Mutating a nanobody against the chaperone NapD

The target is the chaperone NapD from Paraburkholderia: MSVETRSATCEKVTSNEFHVAGVVIYAQSDRCESISQSLGMLPGAQVHVATPDGRMVVTLEGAHSLAIEEQLSAINALPGVHASALVYQHHENIESPE

The starting nanobody, numbered sequentially rather than by an antibody scheme: QLQLVESGGGLVQAGGSMRLSCAASGTAFIFEMGWHRQAPGKQRELVARIVSSGTKYDDSVKGRFTISRDNTKNTVYLQMNSLKVEDTAVYYCAAPAVLLLPDGTRPPDYWGQGTQVTVSS

A model of the two together, with the target as the first chain:
């Protein structure tokens, strides 16, 4: 099954959506720092916890579900990541911030 | 075991300000935190919620209330300005259940015991 052949969103970037995913990364314990550095280069990704045994808690933000999926794919490709689990998901329409 | 403890409630005159705090204890990171309130004779309603950089407010409090979070302390705050008698309620801190745990189970929602806010005219 090819994910890349399909438009993943019913809505365009102009739909003013806010998507958040909470992810637990299971990584080699000596790779957590390099993984954190790589995540710092992903817009919308933030590391909140990294334990000595290689578990990392990360939030991913994006304007649509495809952005979250791309971030997840990037995470799973990082050296030292054994697995990741999506443990929280939320989306909403954004109204004017004021 | 996660526990949520509210503080900062009390009596305040209309037009005044008050800051509520909710501290989460336990080892788990909490992705979403928020405030609900229940006025006498009414159903509990969402006041404000924060998840990552996103905030949402009930229309009745927009421009007057601000939710914020300190992830280093697992603490959420509700700054309440320009208080009205209609804001009188018990305010509850909440952390809704995550979608699923890695083992495939769903944890229950977590609620604090509530803190009374009374706005006098």
């Amino acid at each position: 099954m090819s994910v890349e052949t399909r438009s993943a969103t019913c809505e365009k970037v102009t739909s003013n959506e806010f998507h958040v995913a909470g992810v637990v990364i299971y990584a080699q314990s000596d790779r957590c720092e390099s993984i954190s550095q790589s995540l710092g280069m992903l817009p919308g990704a933030q590391v909140h916890v990294a334990t000595p045994d290689g578990r990392m808690v990360v939030t991913l933000e994006g304007a649509h579900s495809l952005a979250i999926e791309e971030q997840l794919s990037a995470i799973n490709a990082l050296p030292g990541v054994h697995a990741s689990a999506l443990v929280y998901q939320h989306h909403e329409n954004i109204e004017s911030p004021e | 075991q996660l526990q949520l403890v509210e503080s900062g409630g009390g009596l305040v005159q209309a037009g005044g300000s008050m800051r509520l705090s909710c501290a989460a204890s336990g080892t788990a990171f909490i992705f979403e935190m928020g405030w609900h309130r229940q006025a006498p004779g009414k159903q509990r309603e969402l006041v404000a919620r924060i998840v990552s950089s996103g905030t949402k407010y009930d229309d009745s409090v927009k421009g007057r209330f601000t939710i914020s979070r300190d992830n280093t302390k697992n603490t959420v705050y509700l700054q309440m300005n320009s208080l009205k008698v209609e804001d009188t309620a018990v305010y509850y801190c909440a952390a809704p259940a995550v979608l699923l745990l890695p083992d495939g189970t769903r944890p229950p929602d977590y609620w604090g015991q509530g803190t009374q806010v009374t706005v006098s005219s």

All structures and binding outcomes here are computed predictions, not measurements.

Is G54Y, at a CDR2 glycine that only grazes the target's Phe18, harmful or helpful to the complex? It is predicted to be helpful, and this becomes the best design so far. The new tyrosine lies against target Phe18, Glu92 and Ile94, so its ring probably covers surface that glycine, having no side chain, leaves exposed.

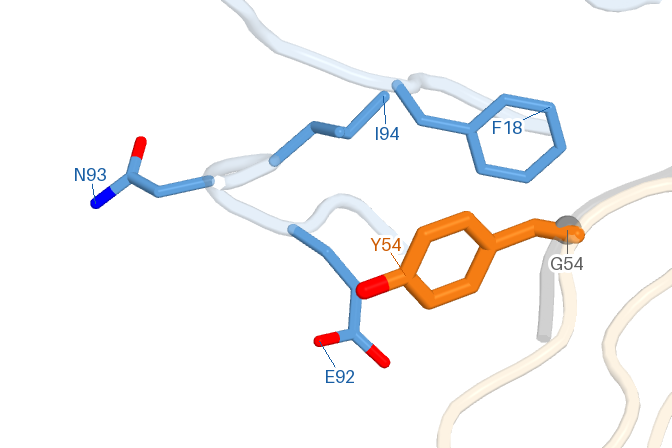
G54Y beside target Phe18, Glu92, Asn93 and Ile94, with the old residue gray, the new one orange and the target blue. Here and below, any dashes link polar atoms that lie close in one sampled model; the discussion ignores those that don't recur across predictions.

Binder Arg49 hydrogen-bonds to target His90 and forms a salt bridge with Glu92, while binder Ser52 hydrogen-bonds to target Glu61. Would R49Y/S52N make binding worse or better? Worse, by prediction, so neither mutation is kept. Tyr49 bonds to target His90 and Glu92, and Asn52 to Thr59 and Glu61. The salt bridge passes to binder Lys56, and binder Ser53 loses its backbone bond to Glu61. The new polar contacts apparently do not repay those lost.

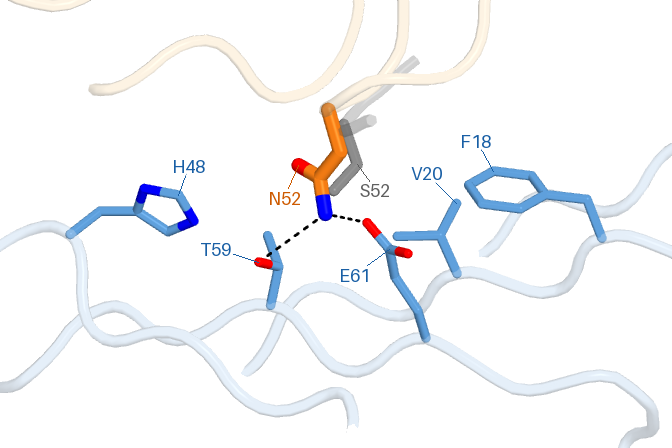
S52N among target Phe18, Val20, His48, Thr59 and Glu61.

In CDR1, Phe31 nestles among target Gly22, Val57, Thr59, Val87 and Tyr88. Does F31L/S52G/Y54F, which also changes the binder's serine at Glu61 and tyrosine at Phe18, gain or lose affinity? It loses a great deal of predicted affinity and is dropped. No reliable complex emerges, so the cause is uncertain, though leucine may fill the phenylalanine's site poorly and glycine has no hydroxyl to offer.

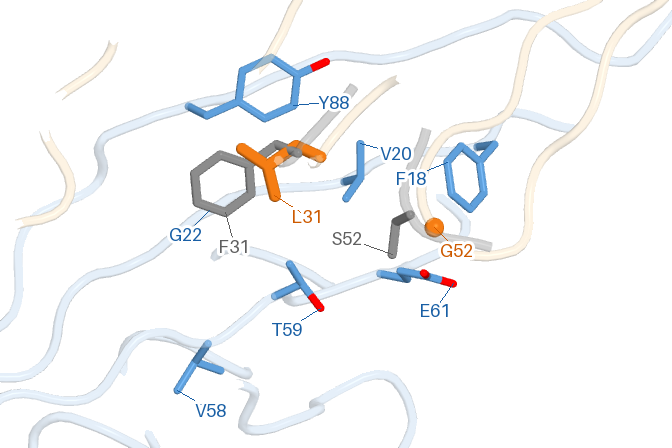
F31L and S52G with target residues including Val20, Gly22, Thr59, Glu61 and Tyr88.

Binder Phe29 rests on target His48 and Val57, binder Ser53 hydrogen-bonds to target Glu61, and binder Tyr54 covers target Phe18, Glu92 and Ile94. Does F29S/S53K/Y54L weaken or strengthen the association? It greatly weakens the modelled association and is set aside. The binder cannot be placed with confidence. Removing two aromatic rings is a plausible cause, but no single mutation can be blamed.

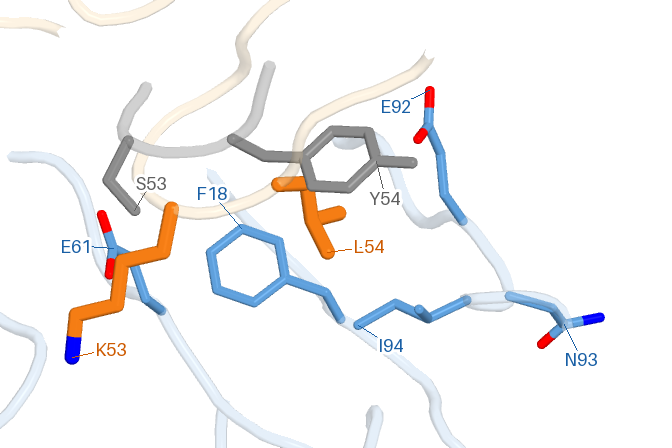
Y54L and S53K near target Phe18, Glu61, Glu92, Asn93 and Ile94.

What does Y54A/K56Y do to the interaction, given that binder Tyr54 meets target Phe18, Glu92 and Ile94, and binder Lys56 only brushes Glu92? It is predicted to loosen it severely, leaving G54Y alone as the best design so far. There is no trustworthy structure to inspect. Alanine presumably gives up the ring's contacts, and a tyrosine two positions along does not appear to replace them.

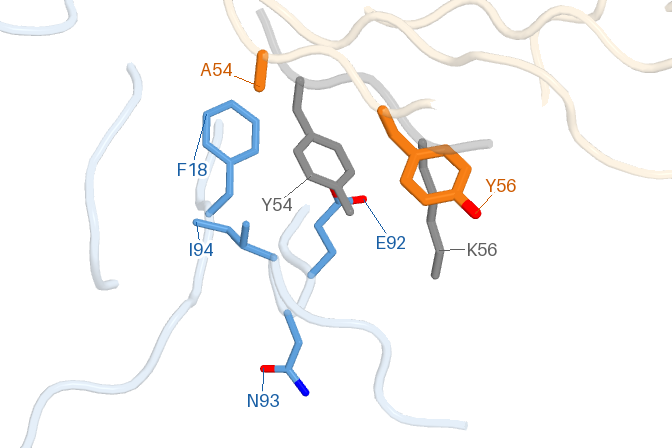
Y54A and K56Y beside target Phe18, Glu92, Asn93 and Ile94.

Binder Glu32 leans on and hydrogen-bonds to target Tyr88, as binder Ser52 does with target Glu61. Is E32V/S52N good or bad for binding? Very bad, in the prediction, and it is discarded. The model finds no convincing arrangement of the two proteins. Valine's side chain cannot bond to the tyrosine hydroxyl, which may matter, though Asn52 could share the blame.

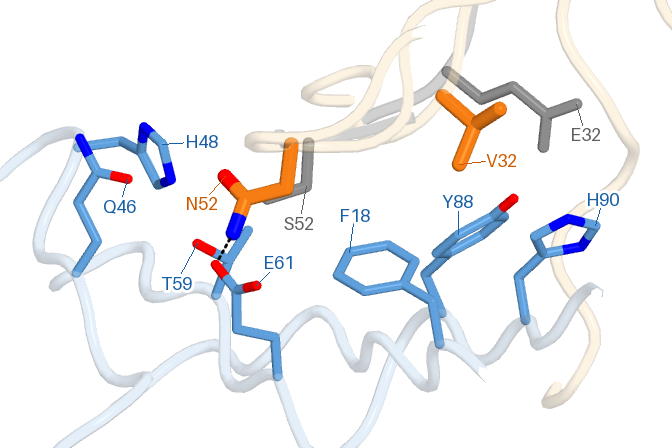
S52N and E32V with target residues including Thr59, Glu61, Tyr88 and His90.

Is S52R harmful or helpful on its own, replacing the serine that bonds to target Glu61? It is computed to be harmful, so serine stays. The arginine forms a salt bridge with Glu61 and hydrogen bonds to target Gln46, Thr59 and the Gly44 backbone. However, binder Val51 leaves target Tyr88, and binder Ser53 loses its backbone bond to Glu61. Fitting the long side chain into this version of the loop may cost its neighbours more than it adds.

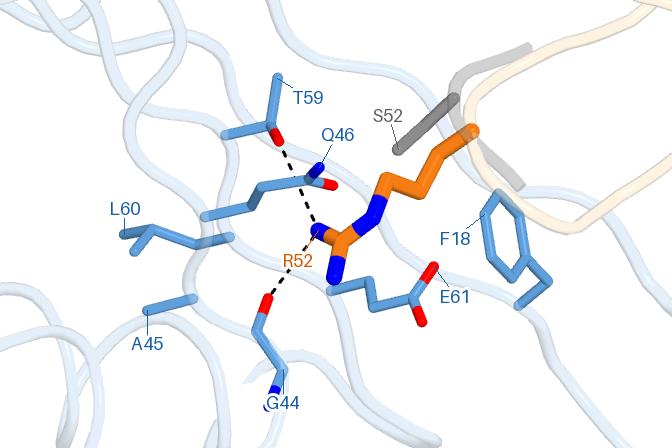
S52R with target residues including Gly44, Gln46, Thr59 and Glu61.

Binder Phe31 fills the site around target Gly22, and Val98 in CDR3 touches target Tyr88. Would enlarging both with F31W/V98M make binding worse or better? Predicted binding is worse, and the pair is not kept. Both new residues reach the same partners as the old ones, so the contacts do not explain the loss.

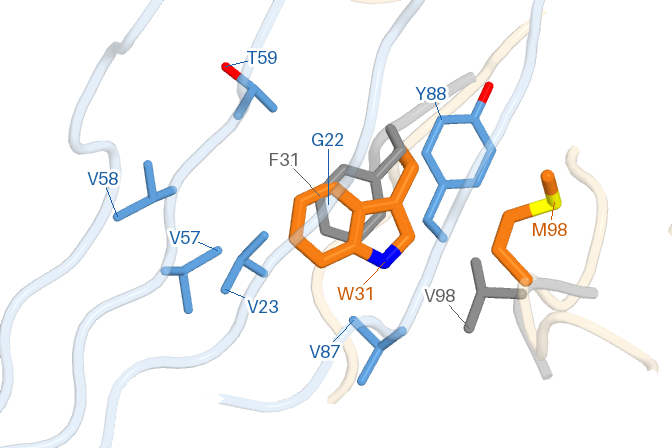
F31W and V98M with target residues including Gly22, Val57, Thr59, Val87 and Tyr88.

Does R49N/S53F gain or lose affinity by replacing the binder's arginine at target His90 and Glu92 and its serine at target Glu61? It is expected to lose heavily and goes no further. No dependable binding position is found. Asparagine cannot make a salt bridge and phenylalanine has no hydroxyl, so both target glutamates may be left less well paired.

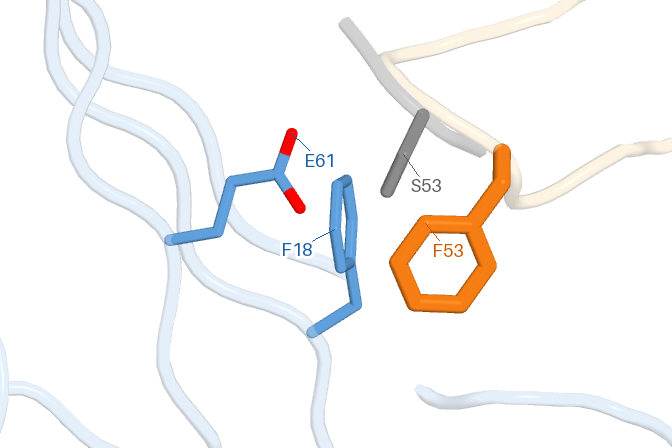
S53F near target Phe18 and Glu61.

Binder Ser52 still bonds to target Glu61, and binder Lys56 hardly reaches target Glu92. Good or bad for binding: S52V/K56R? Good, by prediction, and both join G54Y in the best design so far. Val52 settles against target Val20 and Thr59, while Arg56 forms a salt bridge with Glu92 and bonds to the target's Asn93 backbone. The gain could come from the nonpolar contact, from arginine's broad charged tip, or from both.

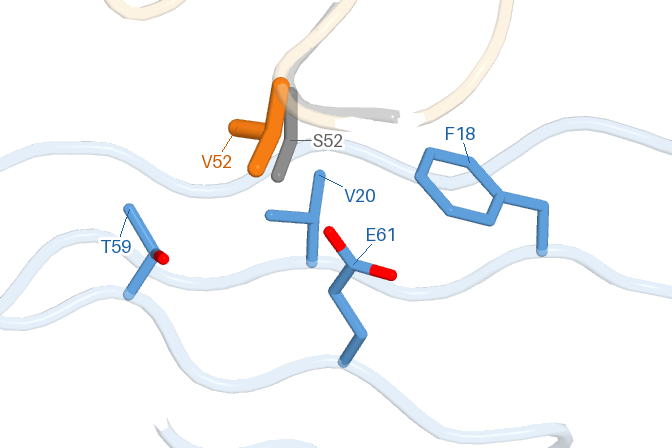
S52V among target Phe18, Val20, Thr59 and Glu61.

Is T105V, at a CDR3 threonine with no lasting target contact, harmful or helpful? Neither, as the modelled effect is roughly neutral, and the best design so far keeps threonine. The valine also makes no consistent contact, which probably explains why exchanging a hydroxyl for a methyl matters so little.

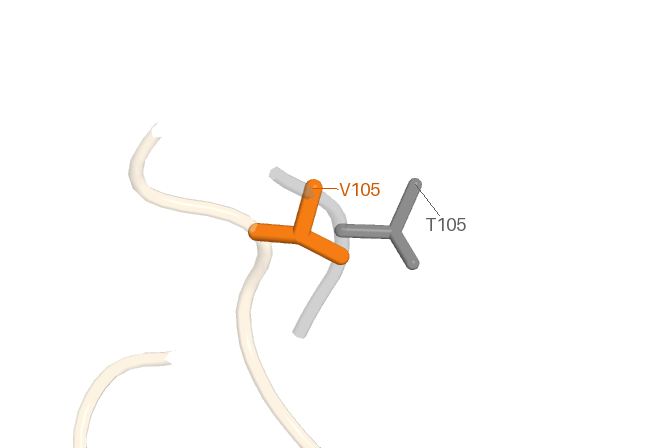
T105V, with the old binder overlaid on the new pose and no target residue near enough to draw.

Neither Pro96 nor Thr105 in CDR3 stays in touch with the target. Would P96K/T105V make binding worse or better? Better, in the model, and both are carried forward. Lys96 lies against target Tyr88, and Val105 now reaches target Val24. Binder Val98 gains target Val57, binder Val51 takes over target Val20 from Val52, and binder Tyr54 bonds to target Glu92, although binder Ser53 loses a bond to Glu61. Since T105V alone is neutral, P96K seems necessary for the gain, perhaps because removing a rigid proline lets the loop resettle.

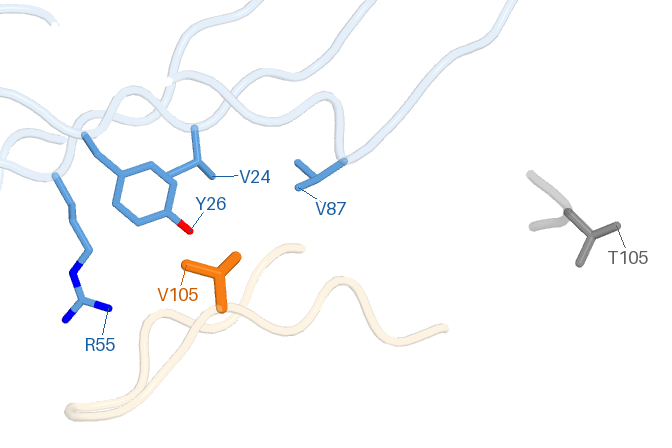
T105V near target Val24, Tyr26, Arg55 and Val87, with the old binder overlaid on the new pose.

Binder Phe31 sits over target Gly22 and its neighbours, binder Val51 meets target Phe18, Val20, Tyr88 and His90, and binder Ser53 now only skims target Glu61. Does F31V/V51Y/S53R gain or lose affinity? Predicted affinity falls sharply, and the design is dropped. Tyr51 bonds to His90 and Arg53 pairs with Glu61, but Val31 retains only target Thr59 and Tyr88. Binder Phe29, Glu32 and Val52 also lose packing against target Val57, Tyr88 and Thr59, respectively. The added polar bonds seem unable to offset the poorer fit.

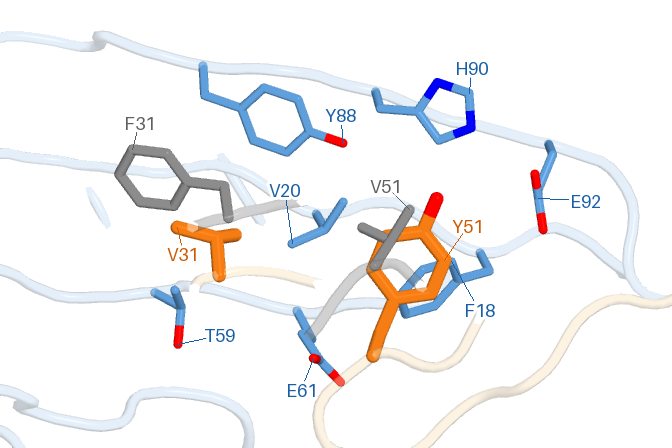
V51Y and F31V with target residues including Phe18, Val20, Thr59, Tyr88 and His90.

Does V52R/V98L, replacing the valines that touch target Thr59 and Val57, weaken or strengthen the association? It weakens the predicted association, so both valines stay. Arg52 reaches target Phe18, Gln46 and Glu61, and Leu98 spans target Val57 and Val87. Despite some gains elsewhere, binder Val51 parts from target Tyr88 and binder Tyr54 from target Glu92. Those losses may contribute, but the contacts do not settle which mutation is responsible.

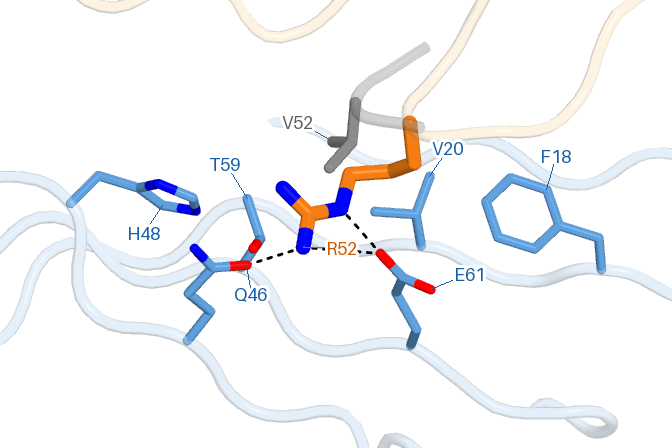
V52R among target Phe18, Val20, Gln46, His48, Thr59 and Glu61.

What does F31S/V52Q/V105K do to the interaction, when the old residues lie on the target's Gly22 site, Thr59 and Val24, respectively? It loosens the computed interaction drastically and is not kept. The binder's placement is too uncertain for contacts to be read. Turning three nonpolar side chains polar probably sacrifices much of the buried hydrophobic surface.

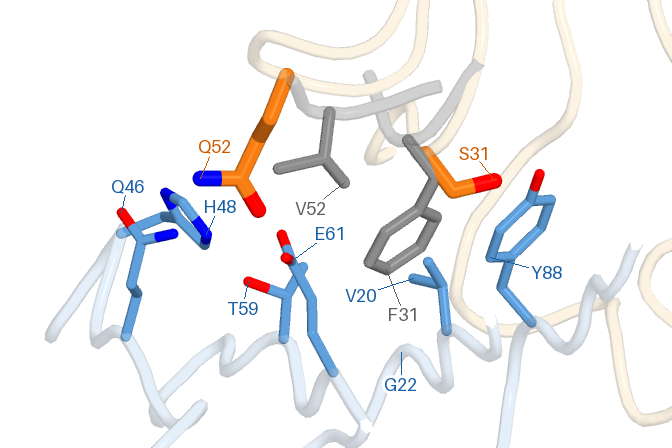
V52Q and F31S overlaid on the earlier design's pose, with target residues including Gly22, Thr59, Glu61 and Tyr88.

Binder Phe29 rests against target His48 and Val57. Is F29W good or bad for binding? Bad, according to the prediction, so phenylalanine remains. Tryptophan keeps both partners and adds target Val49, but Leu100 in CDR3 loses target Val24. The larger ring may shift the binder enough to disturb another loop.

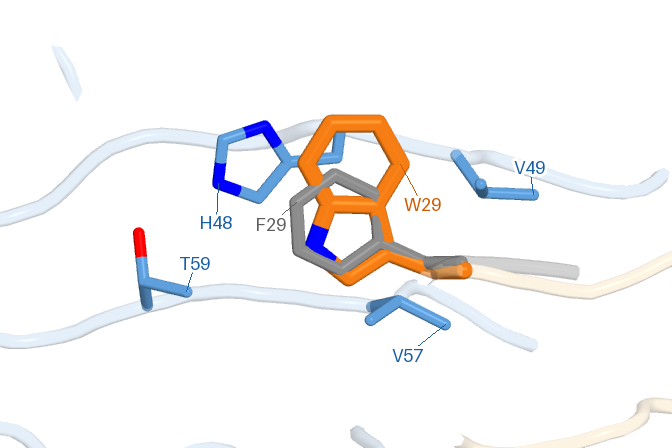
F29W beside target His48, Val49, Val57 and Thr59.

Binder Val52 touches target Thr59, binder Ser53 scarcely meets target Glu61, and Pro107 in CDR3 lies on target Val87. Is V52R/S53R/P107L harmful or helpful to the complex? It is predicted to be helpful, and all three are kept. Both arginines form salt bridges with Glu61, and Arg52 also lies along target Phe18 and Val20 and bonds to Gln46. Leu107 stays on Val87. Binder Phe29, Arg49 and Leu100 gain packing against target Thr59, His90 and Thr51, respectively, while binder Tyr54 releases Glu92. Because Arg52 also appears in two losing designs, the gain likely depends on Arg53, Leu107 or the combination.

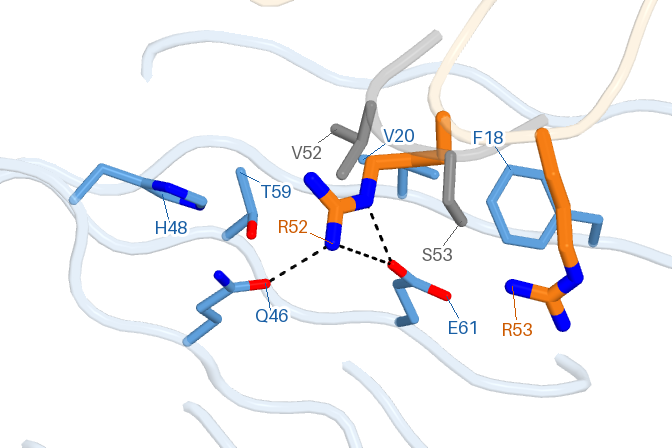
V52R and S53R among target Phe18, Val20, Gln46, His48, Thr59 and Glu61.

That design is the best overall and is predicted to bind far better than the start, from which it differs by S52R/S53R/G54Y/K56R/P96K/T105V/P107L: QLQLVESGGGLVQAGGSMRLSCAASGTAFIFEMGWHRQAPGKQRELVARIVRRYTRYDDSVKGRFTISRDNTKNTVYLQMNSLKVEDTAVYYCAAKAVLLLPDGVRLPDYWGQGTQVTVSS

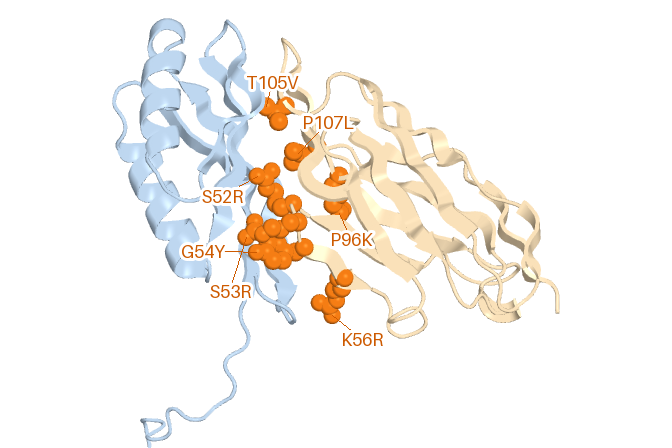
The whole final complex, with the target pale blue, the binder pale orange and the side chains that differ from the start as orange spheres.

What does NapD want from a binder? The predictions favor close nonpolar cover of its strands. In CDR1, that means Phe29 against target His48, Val57 and Thr59, Phe31 over target Gly22, and Glu32 as a hydrogen-bond partner for target Tyr88. In CDR3, aliphatic side chains at 98, 100, 105 and 107 cover target Val24, Val57 and Val87, Lys96 meets Tyr88, and the loop's backbone bonds to target Arg55.

In CDR2, the predictions favor a compact Val51 on target Val20 and His90, a tyrosine at 54 on target Phe18 and Ile94, and positive charge facing the target's glutamates: Arg49 and Arg56 for Glu92, and Arg52 and Arg53 for Glu61, the latter pair supported only together with Leu107.

They disfavor designs that shrink or enlarge the two CDR1 phenylalanines, remove the ring at 54, or give up Arg49 or Glu32, though most of that evidence comes from combined mutations. An extra salt bridge or a bigger ring does not guarantee better predicted binding, particularly when other binder residues lose their contacts.